# Nanobody substitutions against a PemK/MazF family toxin

Target, a bacterial type II toxin-antitoxin system PemK/MazF family toxin: MRRIVRGEVWIVDLGYQGKIRPCVVISQEPEDIDRDLRTVAPFTTQPRRSRFEVPLDVPALSREKSVVDAQNLMTTTSSKFLRKVGRLSGVQLDEVCAAARAWLEL

Starting binder, a nanobody (VHH): ELQLVESGGGLVQAGGSLTVSCAASGFITNILFMHWSRQAPGKERELVATIFSDGFILYADTVKGRFTISRDNAKNTLYLQMNSLKPEDTAMYYCARFSFTRGGITYWGQGTQVTVSG

Modelled complex:
Amino acid sequence: MRRIVRGEVWIVDLGYQGKIRPCVVISQEPEDIDRDLRTVAPFTTQPRRSRFEVPLDVPALSREKSVVDAQNLMTTTSSKFLRKVGRLSGVQLDEVCAAARAWLEL
Amino acid sequence: ELQLVESGGGLVQAGGSLTVSCAASGFITNILFMHWSRQAPGKERELVATIFSDGFILYADTVKGRFTISRDNAKNTLYLQMNSLKPEDTAMYYCARFSFTRGGITYWGQGTQVTVSG
């Protein structure tokens, strides 16, 4: 089973309209009895300063500030994960997960 | 400002070969990857092949071993060489370039039609 670790940034095939996007993995690794699924938050192309958007500095990917859309959570299979392109710091991941928890009221 | 134009599509017999190309005009920065996608009538657009800025290449399972993505940086052109074509490969083929600016912007071309008969 291919490792796709919480906090990593992957290029993911979103499965509709030919869209492929960088996404942050926010779910834990499944074990063999679990479904082969991961939940991600995508980077947005049109930020609107929503309280569920998380601006991040990800220098390995871009010198400009990037924005994660923690409202638009998506779950898909490992086969849709194309390539790892980076990883967030623990602080950055905490910020993304906090926004996702706020969105979901968890 | 960036314009992407695909060309080279056409009618080809099953088992044949065809190369489509995608020329870019205009300036773009921070390109992370470029790809070919295709859309058959009545179906969703699907990813076909991707080439990253460092040369790393991925293919959809349905085309692996038959299609080759490549680029010519001097001509600012992306290519897809398609061999052993099947009727199932009939689709409009789109090139795209992804710039990782503020989380990402995808630039699309207008498409070129590939029709595989037989």
């Amino acid at each position: 089973m291919r490792r796709i670790v919480r906090g990593e940034v992957w290029i993911v095939d979103l499965g509709y309209q030919g869209k492929i996007r960088p996404c942050v993995v926010i779910s834990q690794e499944p074990e063999d009895i679990d479904r082969d699924l991961r939940t991600v938050a995508p980077f947005t192309t049109q930020p609107r300063r929503s309280r569920f958007e998380v601006p991040l500095d990800v220098p390995a990917l871009s010198r400009e500030k990037s924005v994660v859309d923690a409202q638009n959570l998506m779950t898909t299979t490992s086969s849709k994960f194309l390539r790892k392109v980076g990883r967030l710091s623990g602080v950055q991941l905490d910020e993304v997960c906090a926004a996702a928890r706020a969105w979901l009221e968890l | 400002e960036l314009q992407l134009v695909e060309s080279g599509g056409g009618l080809v017999q099953a088992g044949g070969s065809l190369t489509v190309s995608c020329a870019a005009s205009g300036f773009i920065t921070n390109i992370l990857f470029m790809h070919w996608s295709r859309q058959a009538p009545g179906k969703e657009r699907e990813l076909v092949a991707t080439i990253f800025s460092d040369g790393f290449i991925l293919y959809a399972d349905t085309v692996k071993g038959r299609f080759t993505i490549s680029r010519d940086n001097a001509k600012n052109t992306l290519y897809l060489q398609m061999n052993s074509l099947k009727p199932e490969d009939t689709a409009m083929y789109y090139c795209a370039r992804f710039s990782f600016t503020r989380g990402g912007i995808t630039y699309w071309g207008q498409g070129t039609q590939v029709t595989v008969s037989g």

The site on the target combined strand residues, including Ile11, Ile20, Arg21, Pro22, Leu82 and Arg83, with loops around Gly18, Thr45 and Ser62. At the start, the binder's CDR1 lay against target Ile11 and Ile20, its CDR2 against target Ile11, Leu82 and Arg83, and its CDR3 reached from target Arg21 to the Ser62 loop.

Numbering is sequential along each chain and follows no antibody scheme. All structures and outcomes were computed, and none was confirmed by experiment. Each variant was built on the best design so far, called the incumbent.

## The CDRs on the target's strands

With L58H, predicted binding came out stronger than for the starting design, and the variant became the incumbent. In CDR2, leucine and histidine both rested on target Leu82. Histidine offers a flat, more polar surface, but no new interaction appeared to explain the gain.

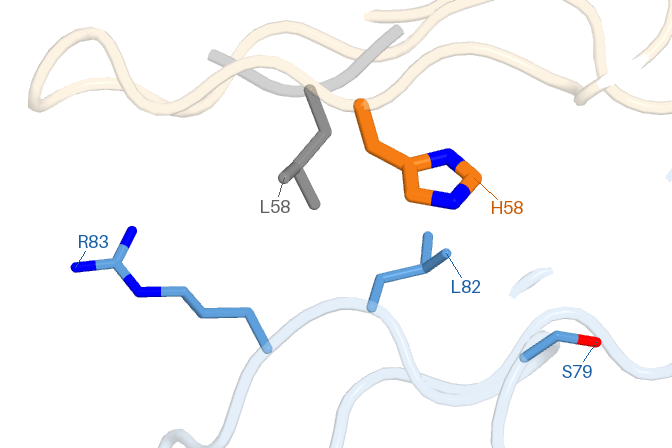
L58H is shown beside target Ser79, Leu82 and Arg83, with the old side chain gray, the new one orange and target residues blue. In every panel, a dashed line is a polar contact in that particular model; some don't hold up in repeat predictions, and the text doesn't count them.

Relative to the incumbent, L32M was predicted to bind about the same and was not kept. Methionine took over this CDR1 leucine's contact with target Ile11, apparently an even exchange of similarly sized nonpolar side chains.

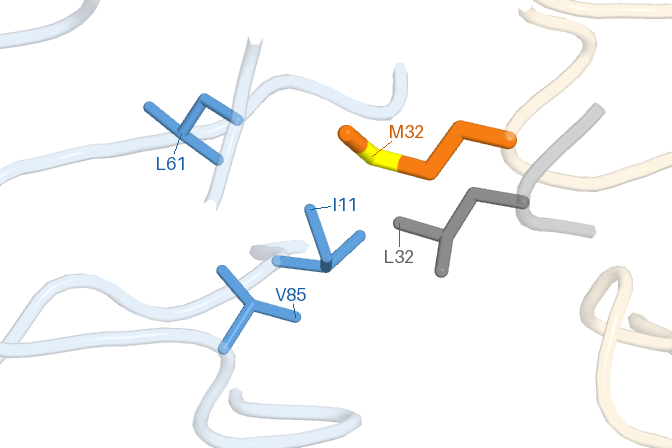
L32M is shown near target Ile11, Leu61 and Val85.

F56R/F100Y/G104K in the binder was expected to lower affinity sharply and was dropped. Previously, binder Phe56 had leaned on target Arg83, binder Phe100 had touched target Leu61, and the backbone of binder Gly104 had hydrogen-bonded to target Arg21. The variant could not be placed reliably. New positive charges beside target arginines may have been repelled, though no substitution was isolated.

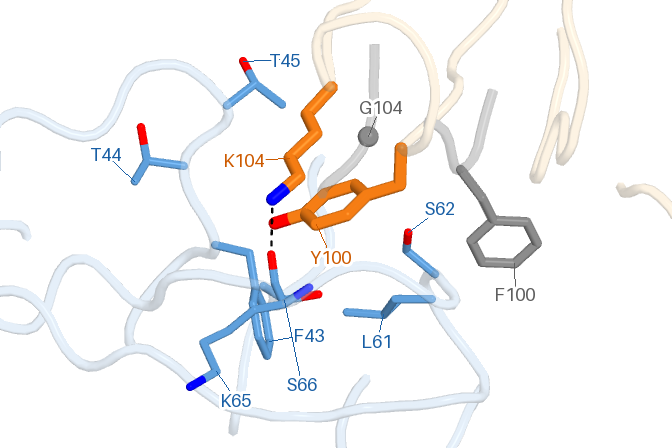
F100Y/G104K appears with target Phe43, Thr45, Leu61 and Ser62.

T106D could be thought of as an upgrade to modelled binding, and it was carried forward. The CDR3 threonine had only grazed target Ile20 and Arg21 in the incumbent, whereas aspartate formed a salt bridge with that arginine. Pairing opposite charges likely supplied the gain.

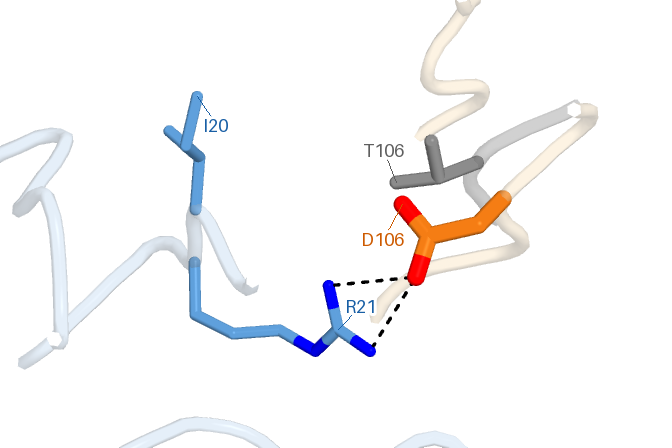
T106D is shown beside target Ile20 and Arg21.

Adding H58D to the binder made predicted binding weaker, so histidine stayed. The short aspartate scarcely reached target Leu82, and binder framework Arg45 lost its contact with target Gly18. A carboxylate was probably a poor partner for the nonpolar leucine that histidine had covered.

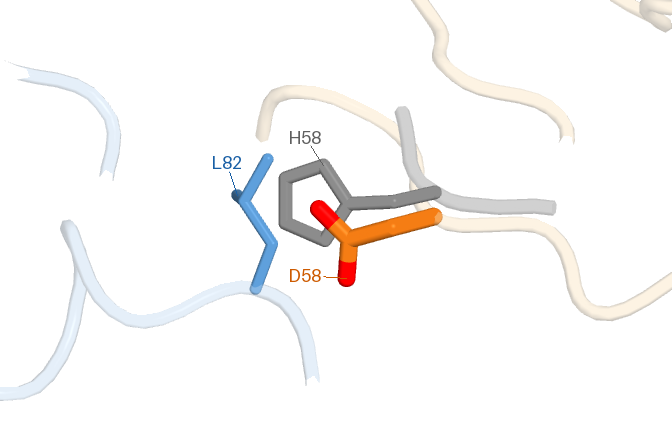
H58D is shown next to target Leu82.

I called F52M/F100V/G104Q a predicted loser for binding and set it aside. Binder Met52 kept target Arg83 but lost Ile11, binder Val100 gave up phenylalanine's packing against target Pro22, Phe43, Leu61 and Ser66, and binder Gln104 settled on target Thr45. The whole nanobody shifted. Binder His58 gained a hydrogen bond to the backbone of target Ser79, but binder Asp106 lost its salt bridge and binder Phe33 left target Ile20, apparently a poor trade.

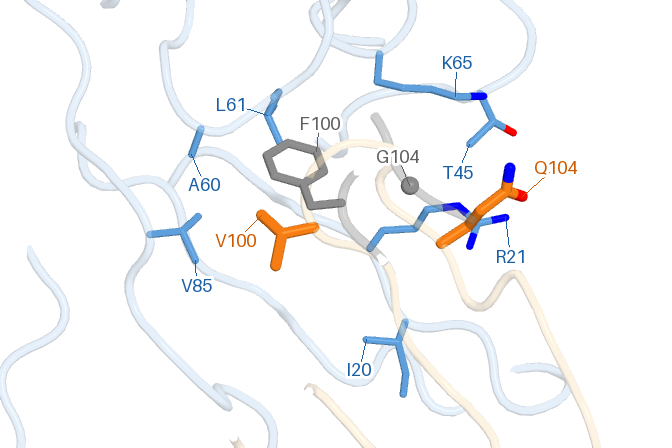
F100V/G104Q appears near target Arg21, Thr45 and Leu61, with the old binder laid onto the new pose.

## CDR2 and the Leu82–Arg83 strand of the target

With F52M alone, computed binding came out about equal to the incumbent's, and phenylalanine stayed. Methionine preserved the contacts with target Ile11 and Arg83, although binder Leu47 left target Leu82. An aromatic ring therefore seemed optional, and the preceding loss probably involved the CDR3 substitutions or the combination.

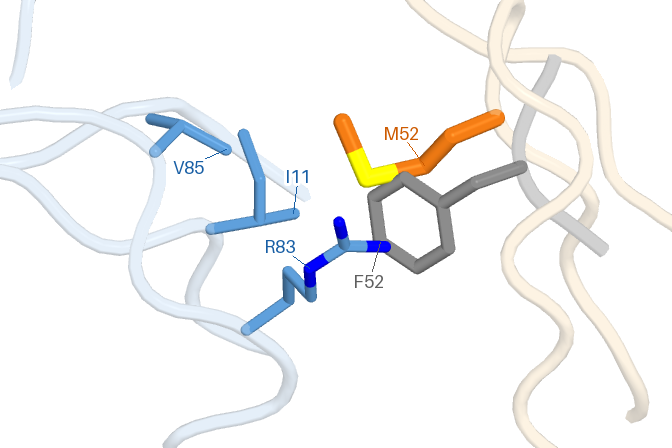
F52M is shown among target Ile11, Arg83 and Val85.

Relative to the incumbent, the reversion H58L was predicted to bind about the same, so it was not adopted. Either residue lay against target Leu82. Binder Phe100 gained a backbone hydrogen bond to target Ser62, while binder Leu47 lost target Asp13. Histidine's earlier advantage did not recur in this background.

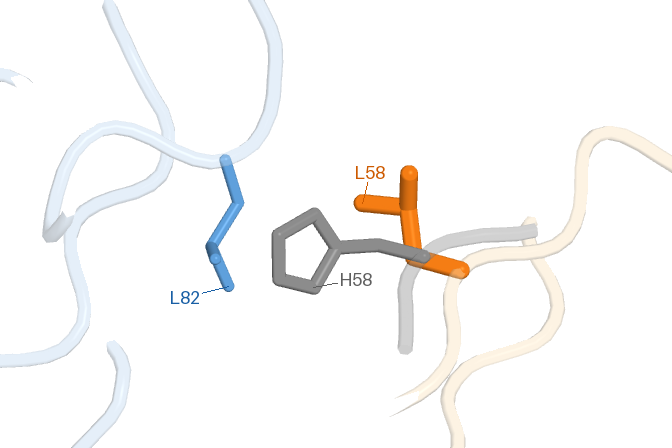
H58L is shown beside target Leu82.

T29P/F56G/F98Y in the binder was expected to raise affinity, and this variant became the incumbent. Binder position 29 had no consistent partner before or after, and binder Gly56 largely relinquished target Arg83. In CDR3, Tyr98 kept target Arg21 and Pro22 and also reached Thr45, plausibly through its added hydroxyl. Binder Leu32 gained target Ile11, binder Phe52 gained target Leu82, and the backbone of binder Phe100 bonded to target Ser62. The credit could not be assigned to one substitution.

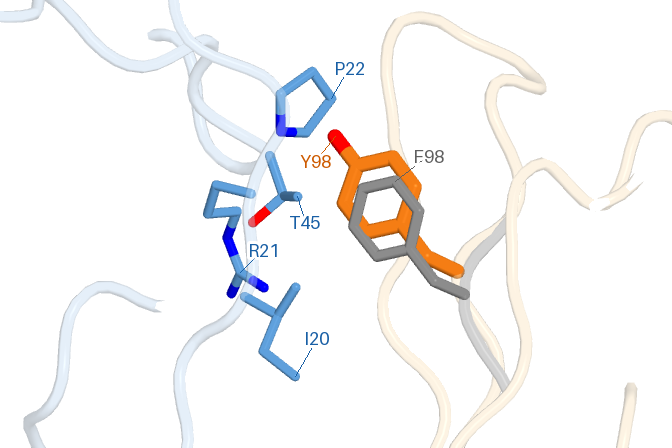
F98Y appears with target Ile20, Arg21, Pro22 and Thr45.

D54W/T101R amounted to a severe downgrade to modelled binding and was discarded. Binder Asp54 had formed a salt bridge with target Arg83, while binder Thr101 had only brushed target Glu64. No dependable arrangement emerged for the variant. Replacing a paired charge with a bulky indole was a plausible cause, but the new arginine may have contributed.

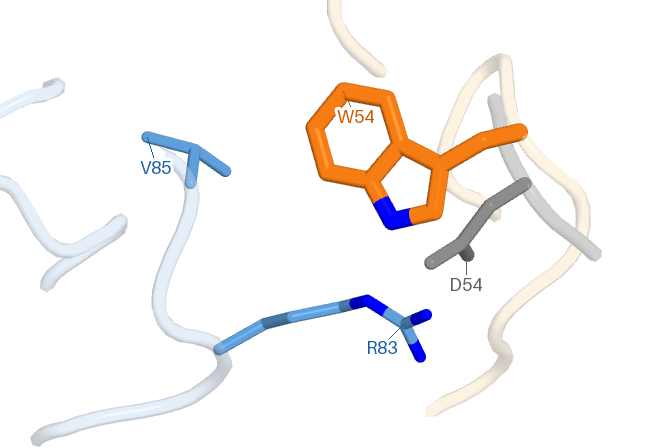
D54W is shown near target Arg83 and Val85.

## The hydrophobic patch at target Ile11 and Ile20

Adding H35F to the binder made predicted binding weaker, and it was not retained. Both CDR1 rings rested on target Ile20. Binder Ser37 and Arg45 gained hydrogen bonds to the backbone of target Gly18, and binder Thr50 reached target Ile20, while binder Leu32 lost target Ile11. These contacts did not readily explain the decline.

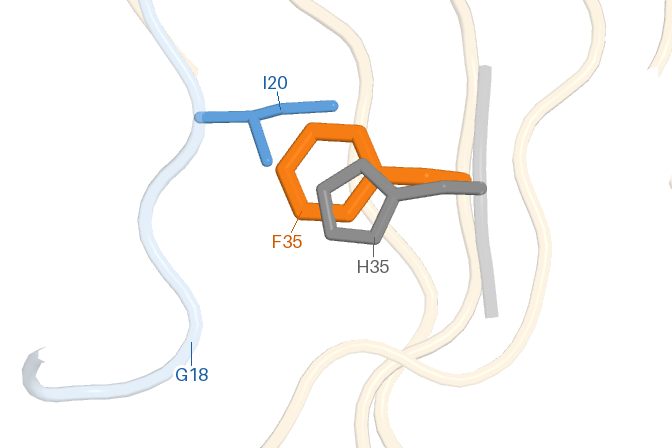
H35F is shown beside target Gly18 and Ile20.

I judged F33T/H58Y/Y98M a heavy loser for predicted binding, and the incumbent stood. Binder Phe33 had covered target Ile11 and Ile20, but threonine hardly reached the latter. Binder Met98 turned to those isoleucines, abandoning target Arg21, Pro22 and Thr45, while binder Tyr58 stayed on target Leu82. Binder Phe100 also lost target Pro22 and its bond to Ser62. New backbone hydrogen bonds elsewhere apparently could not offset the missing aromatic packing.

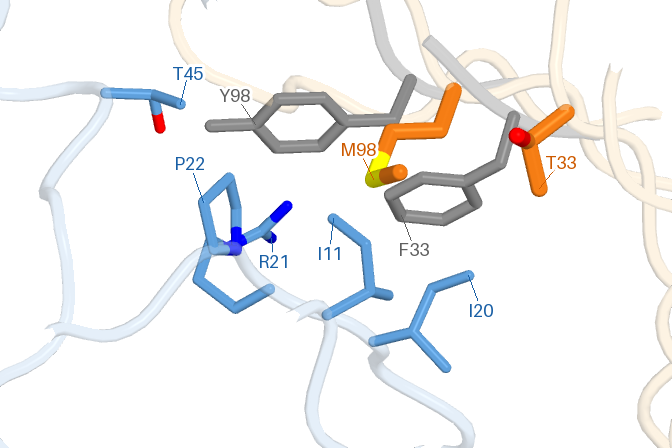
F33T/Y98M appears with target Ile11, Ile20, Arg21, Pro22 and Thr45.

With F52R/Y98F/G104N, computed binding came out far weaker than for the incumbent, and the variant was dropped. Its placement was too uncertain to read contacts from. Binder Phe52 had lain against target Ile11, Leu82 and Arg83, a nonpolar and cationic setting likely to disfavor arginine. The substitutions at binder positions 98 and 104, both previously near target Thr45, could also have mattered.

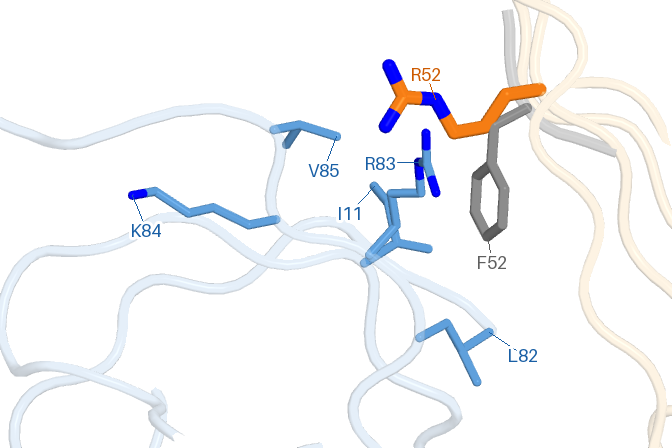
F52R appears near target Ile11, Leu82 and Arg83, with the variant laid onto the earlier design's pose.

## CDR3 and the edges of the interface

Relative to the incumbent, F100G/T101G was predicted to bind far better and replaced it. Binder Gly100 shed phenylalanine's packing against target Pro22, Leu61 and Ser62 but kept the backbone hydrogen bond to Ser62. Binder position 101 still only skimmed target Glu64. In CDR1, Leu32 moved from target Ile11 to Leu61 and Asn30 bonded to that leucine's backbone, while binder Tyr98 lost target Arg21. Less bulk and more flexibility in CDR3 may have let CDR1 reach the target loop, though neither glycine was tested alone.

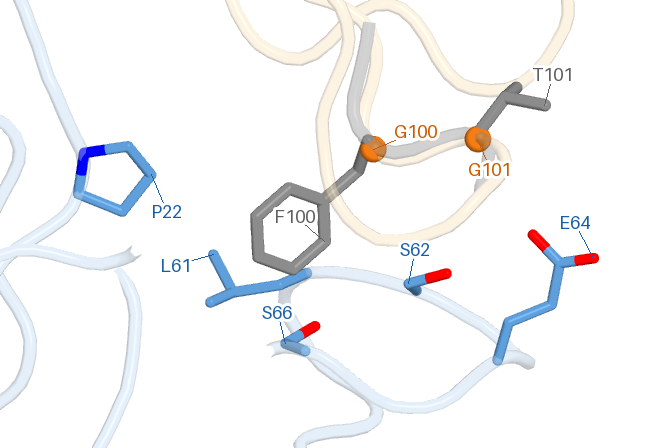
F100G/T101G is shown with target Pro22, Leu61, Ser62 and Glu64.

I105K in the binder was expected to leave affinity intact and was not carried forward. Both side chains made only glancing contact with target Thr45, which may explain why a charge was tolerated. Binder Asn30 lost its bond to target Leu61, and binder Asp106 its packing against target Arg21, without evident cost.

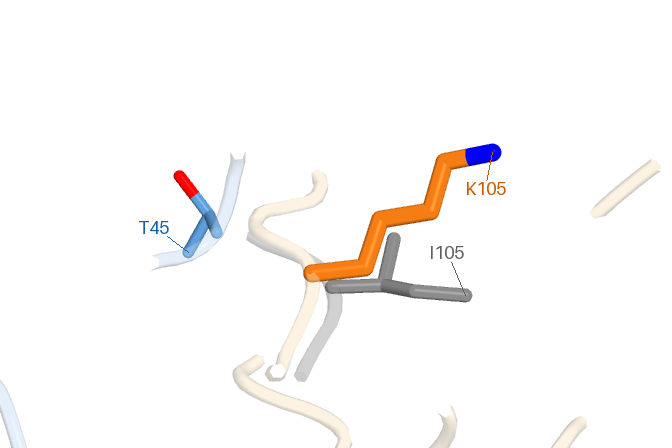
I105K is shown near target Thr45.

I28V/I57T could be regarded as neutral for modelled binding, and the incumbent remained. Neither position, in CDR1 and CDR2 respectively, held a persistent contact with the target before or after, consistent with the lack of effect.

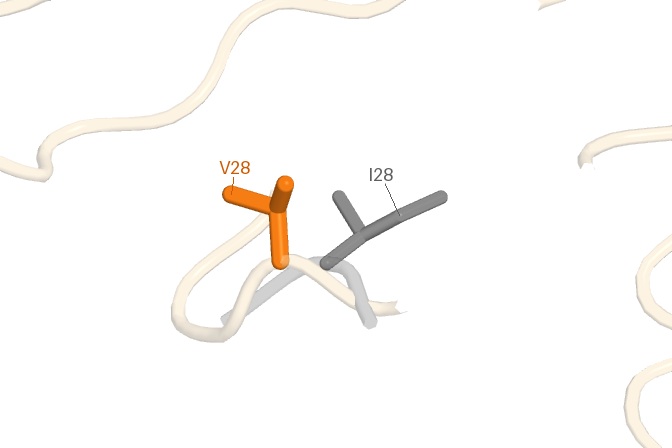
I28V is shown with no target residue close enough to draw.

Adding H35M/G103T to the binder made predicted binding much weaker, and both were discarded. Binder Met35 still touched target Ile20. Binder Gly103 had lain loosely along target Thr44 and the Ser62 loop, whereas threonine met target Pro47. Binder Tyr98 regained target Arg21, but binder Asp106 stopped packing there, and binder Arg102 lost its backbone bond to target Glu64. The branched threonine may have reshaped CDR3, although replacing binder His35 had also been costly before.

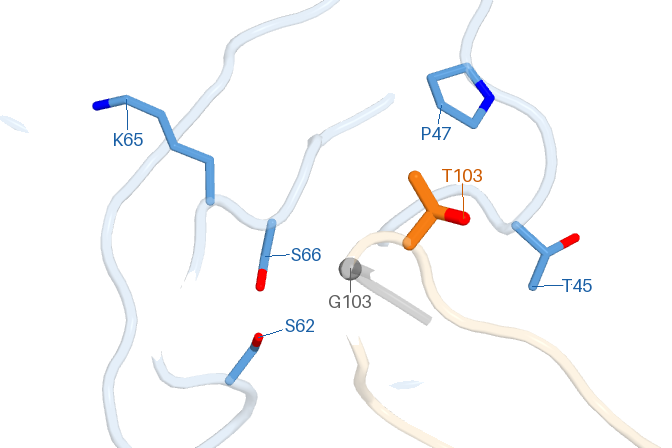
G103T appears with target Thr45, Pro47, Ser62, Lys65 and Ser66.

## Target Arg21 and Arg83

I called the reversion G56F/Y98F/D106T a loser for predicted binding by a wide margin and rejected it. Binder Phe56 recovered its contact with target Arg83, but binder Phe98 lost target Thr45 and binder Thr106 lacked the salt bridge to target Arg21. The CDR3 backbone exchanged its bonds to target Ser62 and Glu64 for bonds to Arg21, and binder Phe52 left target Leu82. Given the earlier gain from T106D alone, the missing salt bridge probably explained part of the fall.

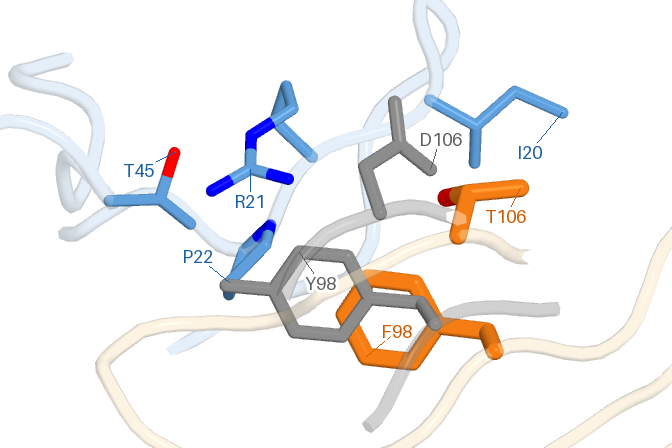
Y98F/D106T is shown with target Ile20, Arg21, Pro22 and Thr45.

With D54Y, computed binding came out weaker than for the incumbent, so aspartate stayed. Tyrosine lay against target Arg83 where the CDR2 aspartate had formed a salt bridge. This single substitution suggested that a complementary charge was worth more here than an aromatic surface, in line with D54W/T101R.

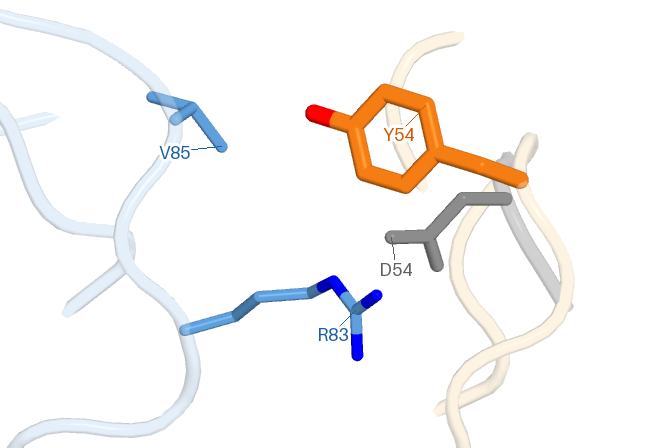
D54Y is shown beside target Arg83 and Val85.

## The whole interface

The best design carried T29P/F56G/L58H/F98Y/F100G/T101G/T106D. It was predicted to bind far better than the starting nanobody, and its interface was modelled with confidence.

Final binder: ELQLVESGGGLVQAGGSLTVSCAASGFIPNILFMHWSRQAPGKERELVATIFSDGGIHYADTVKGRFTISRDNAKNTLYLQMNSLKPEDTAMYYCARYSGGRGGIDYWGQGTQVTVSG

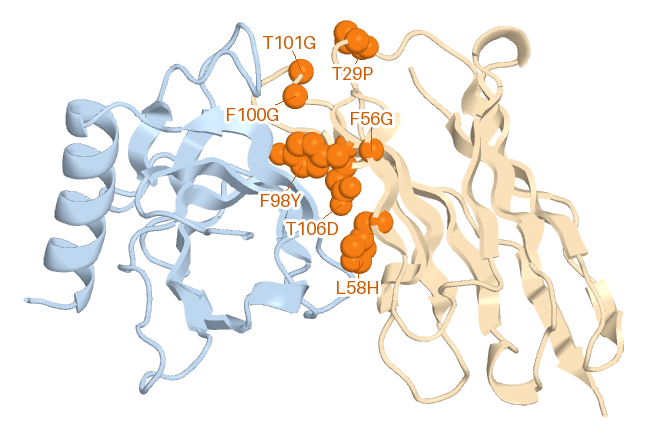
The final complex is shown with the target pale blue, the binder pale orange and side chains that differ from the start as orange spheres.

The predictions favored a hydrophobic center flanked by acidic residues, with binder Asp54 paired to target Arg83 and binder Asp106 to target Arg21. Single substitutions supported both pairs. Binder Phe33, His35, Leu47 and Phe52 covered the patch formed by target Ile11, Ile20 and Leu82. On the binder, position 52 suited a large nonpolar residue, phenylalanine or methionine, position 58 accepted histidine or leucine, and position 35 preferred histidine to phenylalanine.

In CDR3, the favored designs placed Tyr98 against target Pro22 and Thr45, followed by a glycine-rich stretch whose backbone bonded to target Ser62 and Glu64, while CDR1 met target Leu61. These preferences came from combined substitutions and were less certain individually.

The predictions argued against removing either salt bridge or facing target Leu82 with aspartate. More tentatively, they disfavored new positive charges beside the target's arginines, a small side chain at binder position 33 and a branched one at binder position 103.